# Mutations in a minibinder against endoribonuclease YbeY

The target is endoribonuclease YbeY from Gammaproteobacteria.

Target sequence: MTAAASELERLDLDVQYALEPCPGLPDEARFQRWVLAALDGAGHPGEAALALRLVAEEEGRALNHAWRGKDYPTNVLSFPFEQPPGLDTPLPELGDLVVCAPVVAREAREQGKAEADHWAHLVVHGVLHLLGHDHQNDAEADVMEDLERRVLADLGIADPYRDDEQ

Starting binder sequence: QIFIFDRGVVLTEIEFEDEEAGLAELTARIVLDDDDDERVVSFRYPFPYQNEKDLERQIKRFEKIYEVIVELLQ

This is the structural model for those sequences.
């Protein structure tokens, strides 16, 4: 394997706008920038492929119910790709993220955050989940939150957890 | 669907796991036959969909995955 091959085309991001067009949704270039920042921050500079699906509340609720057994829309769902056994090198496929745009907008208003900053945080969060990070205990949550802070700082975005220290 | 390539046989199917929610699963079994060994790679890939365009996107993603698998096993 050679490093030169991986440097030429490293992210294959399929952004799916599965909702009525509306102003304020991030464009593909912004999503690409956020995903790449998360990959770099997590120490994953090689090739990666994933889908990012933006959905309205009804689809978001239905998918969260079908995938996790919860009957409410959530901000982000992750569908990690399970690497098949028998390969020496992992496939570049990470899986799918589904982001419920109305939930993002509502949370940004409720938390007093710029909507674009909230989008960036949730996309970074979702990518870290696809890479195998978790937050089911305090130690894992601290590690993941610290990584999110560093990635968002590189993007010029304020610490999403700072207000909780007051 | 069955795809036959120079280096082996690929069986793929899309199963509609929850049509109400718009959740499907692509399953693949890739059998590559070289002179001494048969190599098998299998995986399942759940994905959301609402229409035929979404299904076509998933098939294209599978084709990219298949090409990488063939390269890694050869």
């Amino acid at each position: 394997m050679t490093a030169a091959a991986s440097e030429l085309e490293r992210l294959d991001l399929d952004v799916q706008y599965a909702l009525e067009p509306c102003p304020g949704l991030p464009d593909e270039a912004r999503f690409q920038r956020w995903v790449l920042a998360a990959l770099d921050g997590a120490g994953h500079p090689g090739e990666a492929a994933l889908a990012l699906r933006l959905v309205a509340e009804e689809e978001g609720r239905a998918l969260n119910h079908a995938w996790r057994g919860k009957d409410y829309p959530t901000n982000v769902l992750s569908f990690p790709f399970e690497q098949p056994p028998g390969l020496d090198t992992p496939l570049p496929e990470l899986g799918d993220l589904v982001v419920c745009a109305p939930v993002v907008a509502r949370e940004a208003r409720e938390q007093g955050k710029a909507e674009a900053d909230h989008w960036a945080h949730l996309v970074v969060h979702g990518v870290l989940h696809l890479l195998g990070h978790d937050h089911q205990n305090d130690a894992e949550a601290d590690v993941m939150e610290d990584l999110e802070r560093r990635v968002l700082a590189d993007l010029g975005i304020a610490d999403p957890y700072r207000d909780d220290e007051q | 669907q069955i795809f036959i390539f120079d280096r082996g046989v690929v069986l793929t199917e899309i199963e509609f796991e929850d049509e109400e929610a718009g959740l499907a699963e692509l399953t693949a079994r890739i059998v590559l036959d070289d002179d001494d060994d048969e190599r098998v790679v299998s995986f399942r890939y759940p994905f959301p969909y609402q229409n035929e365009k979404d299904l076509e996107r998933q098939i294209k993603r599978f084709e990219k995955i298949y090409e990488v698998i063939v390269e890694l096993l050869q």

All structures and binding effects described here are computed, not measured.

## Round 1: G22K, V41A, F43Y and I69V

This variant is predicted to be a worse binder than the starting design. On the binder's fourth strand, A41 gives up valine's contact with target P84, and Y43 exchanges target F81 for P85. K22 still only grazes target L63, and V69 keeps target L91. Thinner hydrophobic packing may contribute, but no mutation is isolated.

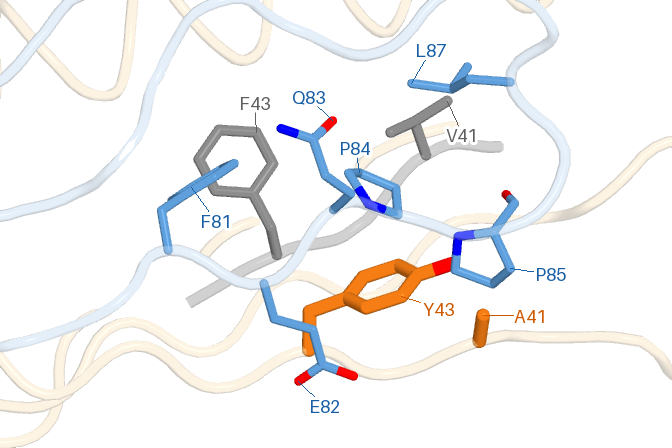
F43Y and V41A near target F81, P84 and P85, with old side chains gray, new ones orange and target residues blue. In every panel, a dashed line is a polar contact in that particular model; only those that persist from model to model count as bonds in the text.

## Round 2: D18L

In the D18L variant, predicted recognition of the target is better. Aspartate, on the second strand, only brushes target A66, and leucine makes no lasting contact. Binder V41 gains packing against target L87, so the benefit may be indirect. D18L is carried forward.

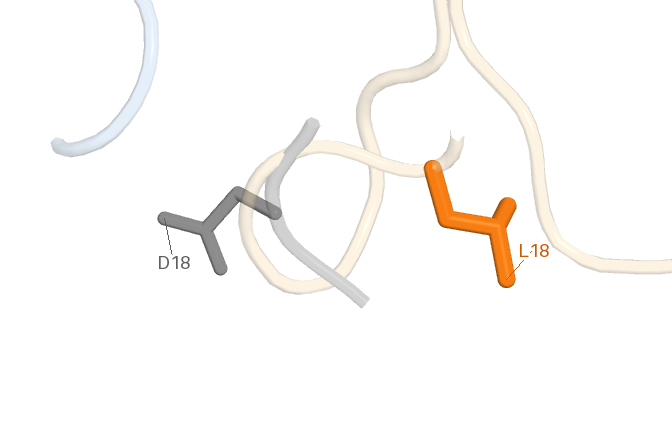
D18L, with the old binder laid onto the new pose and no target residue close enough to draw.

## Round 3: L23V, P46E, D54R and L73Y

For this variant, predicted affinity falls steeply relative to the best design so far. No reliable pose emerges, so only the old contacts can be read. Binder L23 rests on target L63, A66 and F79, P46 on W67, and L73 on L87. Binder D54 forms a salt bridge with target R53, which an arginine could instead repel.

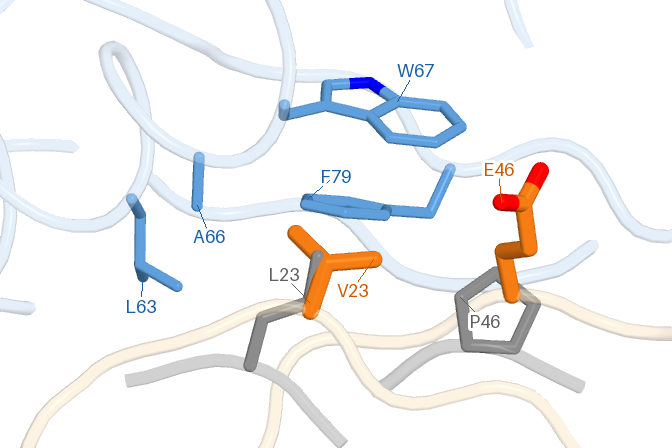
L23V and P46E beside target L63, A66, W67 and F79.

## Round 4: F43Q

When it comes to F43Q, modelled binding gets much worse. Phenylalanine lies against target F81 and P84. Glutamine keeps F81 and hydrogen-bonds to the target's E82 backbone, but loses P84. Binder V41, V68 and L72 also lose contacts with the target's L87–L91 stretch, and the new polar bond apparently does not compensate.

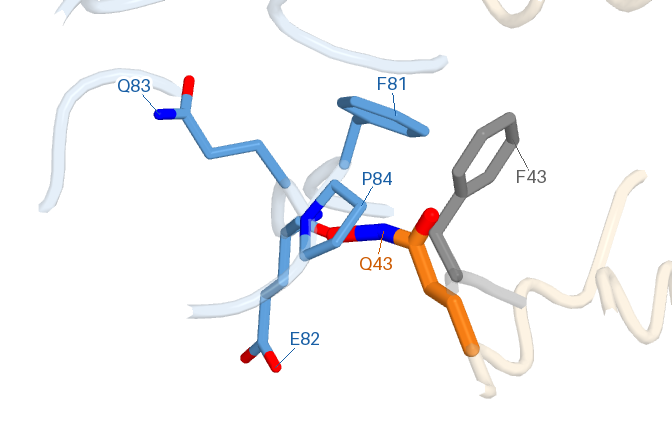
F43Q beside target F81, E82, Q83 and P84.

## Round 5: F47Y

With F47Y, the binder's predicted affinity falls sharply. Either ring on the fourth strand makes only marginal contact with target D96. Binder P48 gains D96 and V41 loses target L87, but these changes do not explain so large an effect from an added hydroxyl.

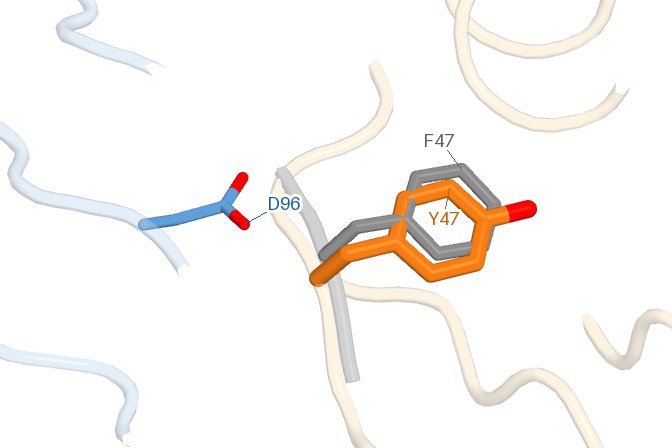
F47Y near target D96.

## Round 6: Y45N, Q50W, R57G and I69E

With these mutations, the binder is predicted to bind far less tightly. The variant has no dependable pose. Binder Y45 had packed against target F81 and hydrogen-bonded to E93, while Q50, R57 and I69 had met target E59, Q16 and L91, respectively. Losing the aromatic ring, placing glycine in the helix or bringing a charge to L91 could each be costly.

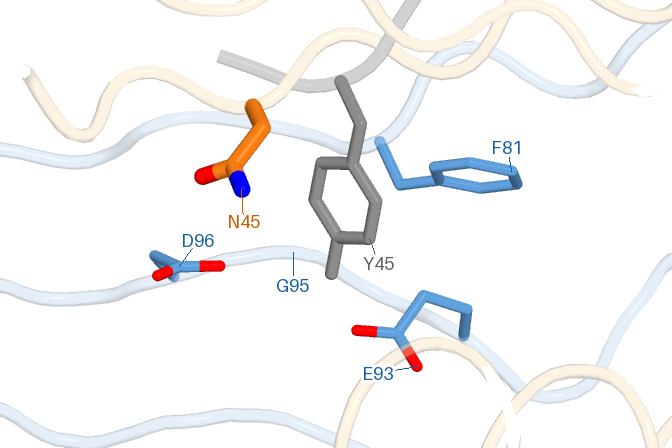
Y45N near target F81, E93, G95 and D96, with the variant laid onto the earlier design's pose.

## Round 7: E20Q, F43E, P46Y and R57Y

This variant is predicted to be about as good a binder as the best design so far. Q20 loses glutamate's hydrogen bond to target H65, E43 keeps target P84 but not F81, and Y46 retains target W67. Y57 removes a positive charge near target R53 and hydrogen-bonds to target D14. Gains may offset losses, and phenylalanine at binder position 43 is evidently not indispensable. The set is not kept.

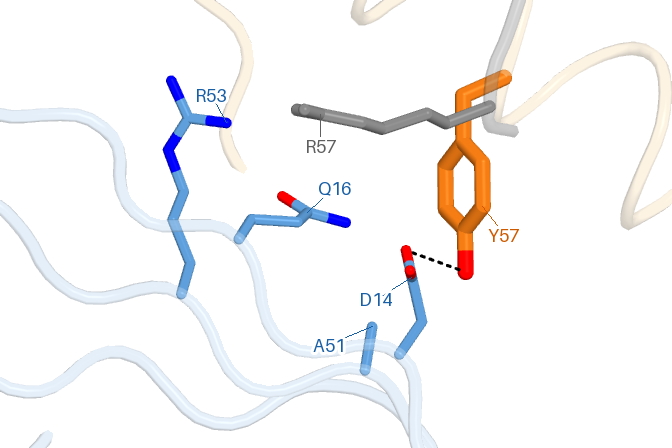
R57Y among target D14, Q16, A51 and R53.

## Round 8: L72F

In the L72F variant, predicted recognition is poorer. Leucine, near the end of the binder's helix, touches target L87 and T89. Phenylalanine keeps only T89, and neighbouring binder L73 also loses L87. The larger ring may fit this loop less well.

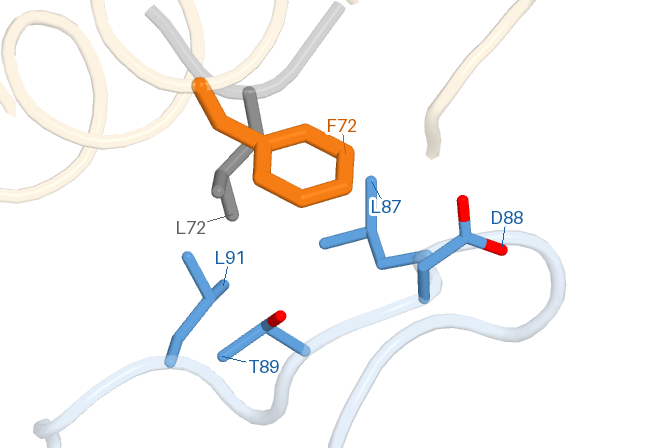
L72F beside target L87, D88, T89 and L91.

## Round 9: A21E, Y49F, Q58R and V68Q

For this variant, predicted affinity rises. In the helix, R58 forms a salt bridge with target D96, where glutamine had no stable contact. Binder R61 leaves D96 and G95 and hydrogen-bonds to the target's L50 backbone, while binder L23 gains target W67. Q68 moves from target L91 to P92, and loop residues E21 and F49 make little or no contact.

The rearranged arginines are a plausible source of the gain, though no mutation is tested alone. All four are carried forward.

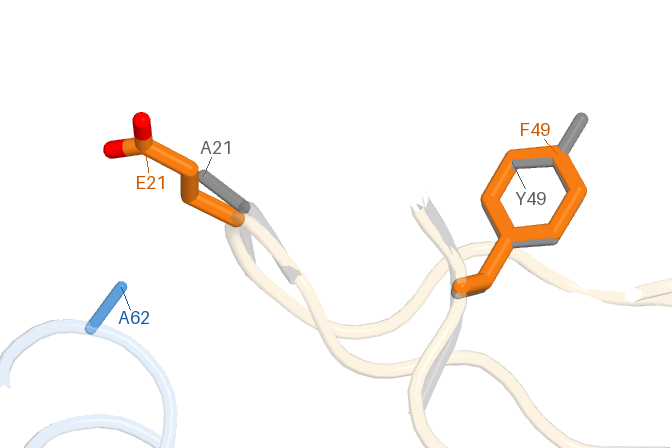
A21E and Y49F, with target A62 drawn.

## Round 10: E21T, R44I, R61I and I69W

With this set, modelled binding gets much worse. The pose shifts, and I61 packs against target F81 and E93 without arginine's salt bridge to E93 or its bond to the L50 backbone. W69 trades target L91 for L87, T21 settles on target A66, and I44 has no lasting contact. The lost polar links may have helped hold the binder in register.

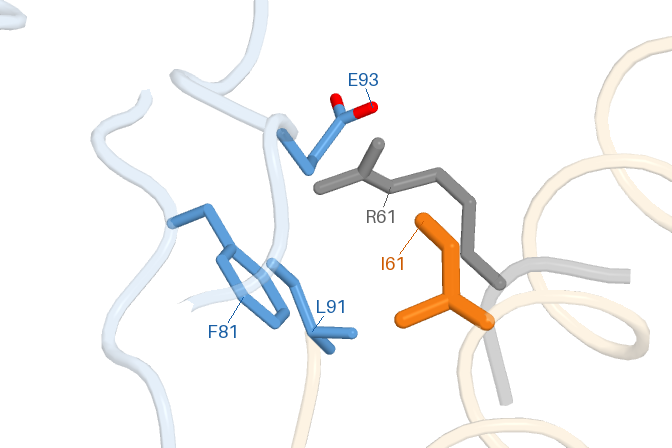
R61I near target F81, L91 and E93, with the old binder laid onto the new pose.

## Round 11: E20D, R39F, Q50E and Q68V

With these mutations, the binder's predicted affinity falls sharply. Loop residue E50 gains a salt bridge with target R53 but brings negative charge close to target E59. F39 reaches target L87 and V68 adds target L91, whereas D20 loses target A66. Binder L23 also loses target L63 and F79, which may outweigh the new contacts.

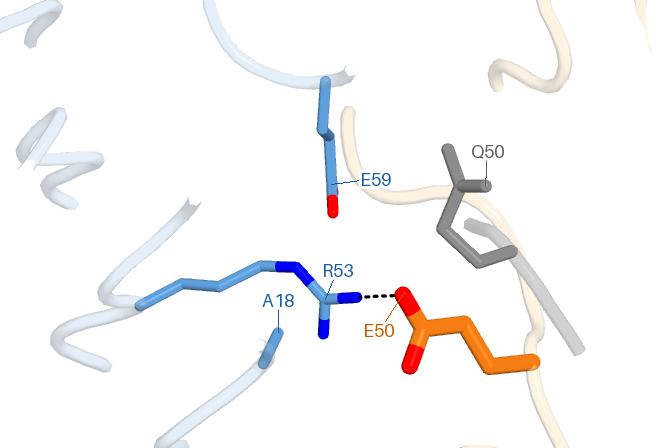
Q50E near target A18, R53 and E59.

## Round 12: I69M

With I69M, the binder is expected to bind less tightly. Isoleucine in the helix packs against target L91, whereas methionine reaches L87 instead, and binder R61 loses its bond to the target's L50 backbone. The branched isoleucine may seat the helix better.

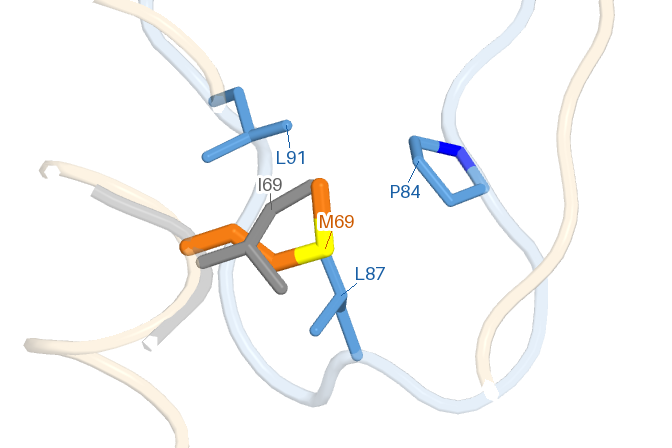
I69M near target P84, L87 and L91.

## Round 13: L26V

The L26V variant is predicted to be a far worse binder than the best design so far. Neither side chain, on the third strand, holds a contact with the target, yet binder R61 again loses its bond to target L50. The smaller residue may disturb the binder's own packing, but the contacts do not settle the cause.

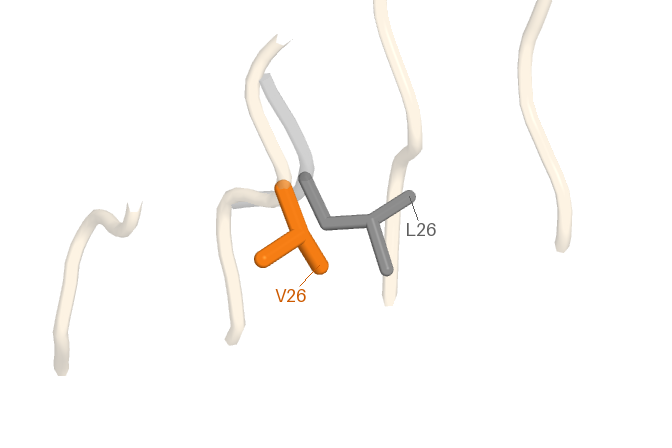
L26V, with no target residue close enough to draw.

## Round 14: L23I

In the L23I variant, predicted recognition is intact. Both isomers on the third strand pack against target L63, A66, W67 and F79, suggesting that this hydrophobic patch accepts either shape. Leucine is retained.

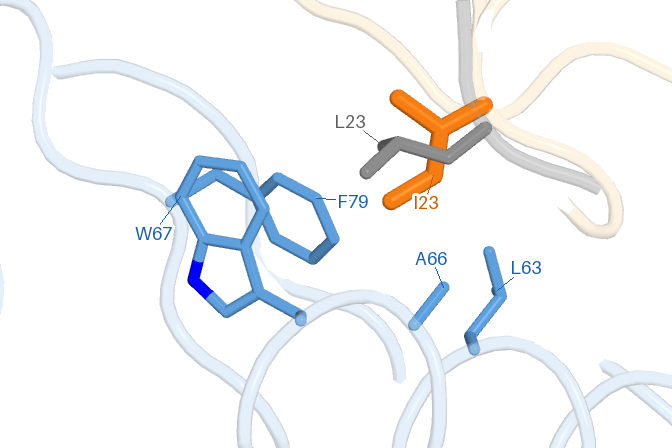
L23I against target L63, A66, W67 and F79.

## Round 15: Q68F

For the Q68F variant, predicted affinity stays about level. Phenylalanine keeps glutamine's contact with target P92 and adds L91. Extra hydrophobic contact at this helix position seems to bring little, and glutamine stays.

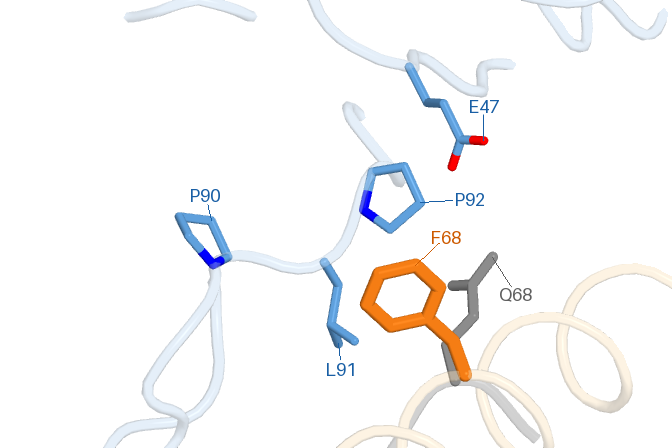
Q68F near target E47, P90, L91 and P92.

## Round 16: E20K, V41F, R57K and L72F

When it comes to this set, modelled binding gets worse. F41 adds target L87 to P84, F72 packs along target L87–T89, K57 forms a salt bridge with target D14, and K20 keeps target A66. However, binder L23 loses target W67 and R61 loses its bond to target L50. The new contacts may come at the expense of more useful ones.

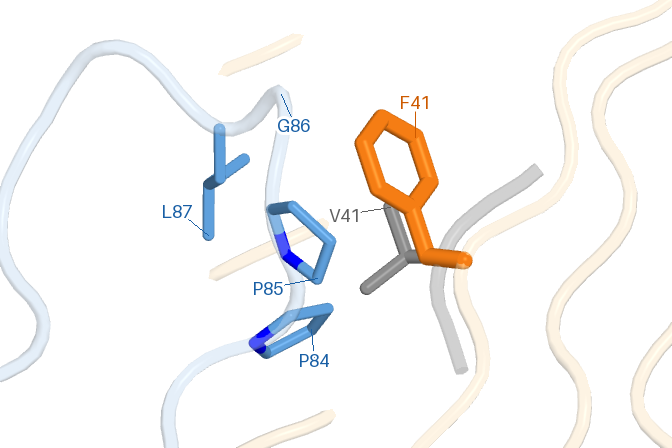
V41F beside target P84, P85, G86 and L87.

## Round 17: E20G, D54W, R61N and I65N

With these mutations, the binder's predicted affinity falls steeply. G20 loses target A66, and W54 forfeits the salt bridge with target R53. In a shifted pose, N61 hydrogen-bonds to target E93 but no longer reaches L50, while N65 leaves target F81 and E93 for P90. The helix plausibly loses both charged and hydrophobic support.

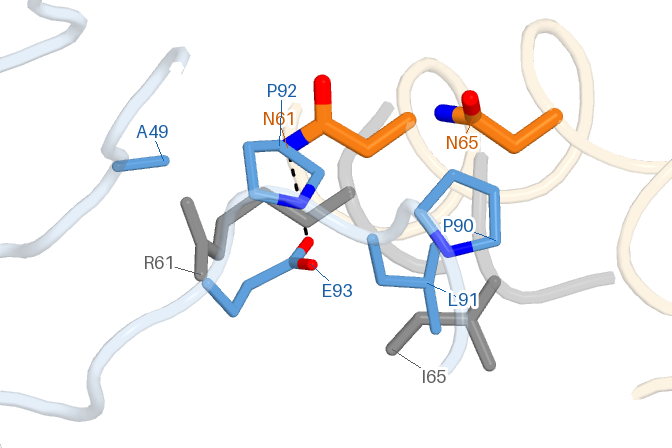
R61N and I65N near target P90, P92 and E93, with the old binder laid onto the new pose.

## Round 18: E20L, F43Y, R61K and L73M

With this set, the binder is predicted to bind far less tightly. K61 keeps the positive charge but none of arginine's contacts, and the pose shifts. Y43 loses target F81, M73 only skims target L87, and L20 retains target A66. Lysine may be unable to reproduce the guanidinium group's hydrogen bonding, although the other mutations could share the cost.

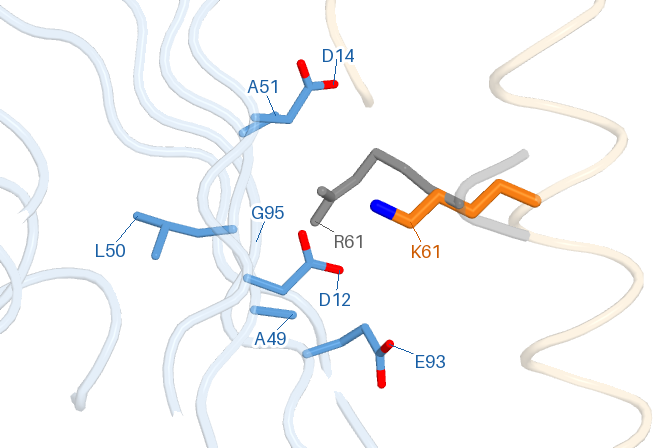
R61K near target D12, D14, L50, A51 and E93.

## The final design and what YbeY asks of a binder

The best design overall comes from round 9. It carries D18L, A21E, Y49F, Q58R and V68Q, and is predicted to bind better than the starting design, with a confidently modelled interface.

Final binder sequence: QIFIFDRGVVLTEIEFELEEEGLAELTARIVLDDDDDERVVSFRYPFPFQNEKDLERRIKRFEKIYEQIVELLQ

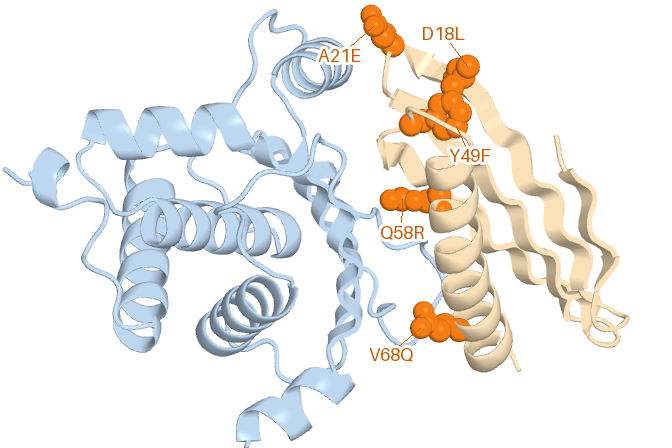
The final complex, with the target pale blue, the binder pale orange and side chains that differ from the start as orange spheres.

The predictions favor hydrophobic strand residues: leucine or isoleucine at binder position 23 against target L63, A66, W67 and F79, and V41 and F43 against target P84, with F43 also covering F81. Binder Y45 combines an aromatic contact to target F81 with a hydrogen bond to E93.

Along the helix, they favor complementary charges, with binder D54 facing target R53, R58 facing D96, K64 facing D12, and R61 linking E93 to the L50 backbone. Every variant replacing R61 shifts pose and fares much worse in the models, though each carries other mutations. Aliphatic I65, I69 and L73 meet target F81, L91 and L87, respectively, while binder position 68 accepts glutamine or phenylalanine.

The predictions argue against F43Q, I69M and L72F, and against even the conservative changes L26V and F47Y, at positions with little or no target contact. Added contacts are not enough in themselves, as several variants gain some while losing established ones and are predicted to bind less well.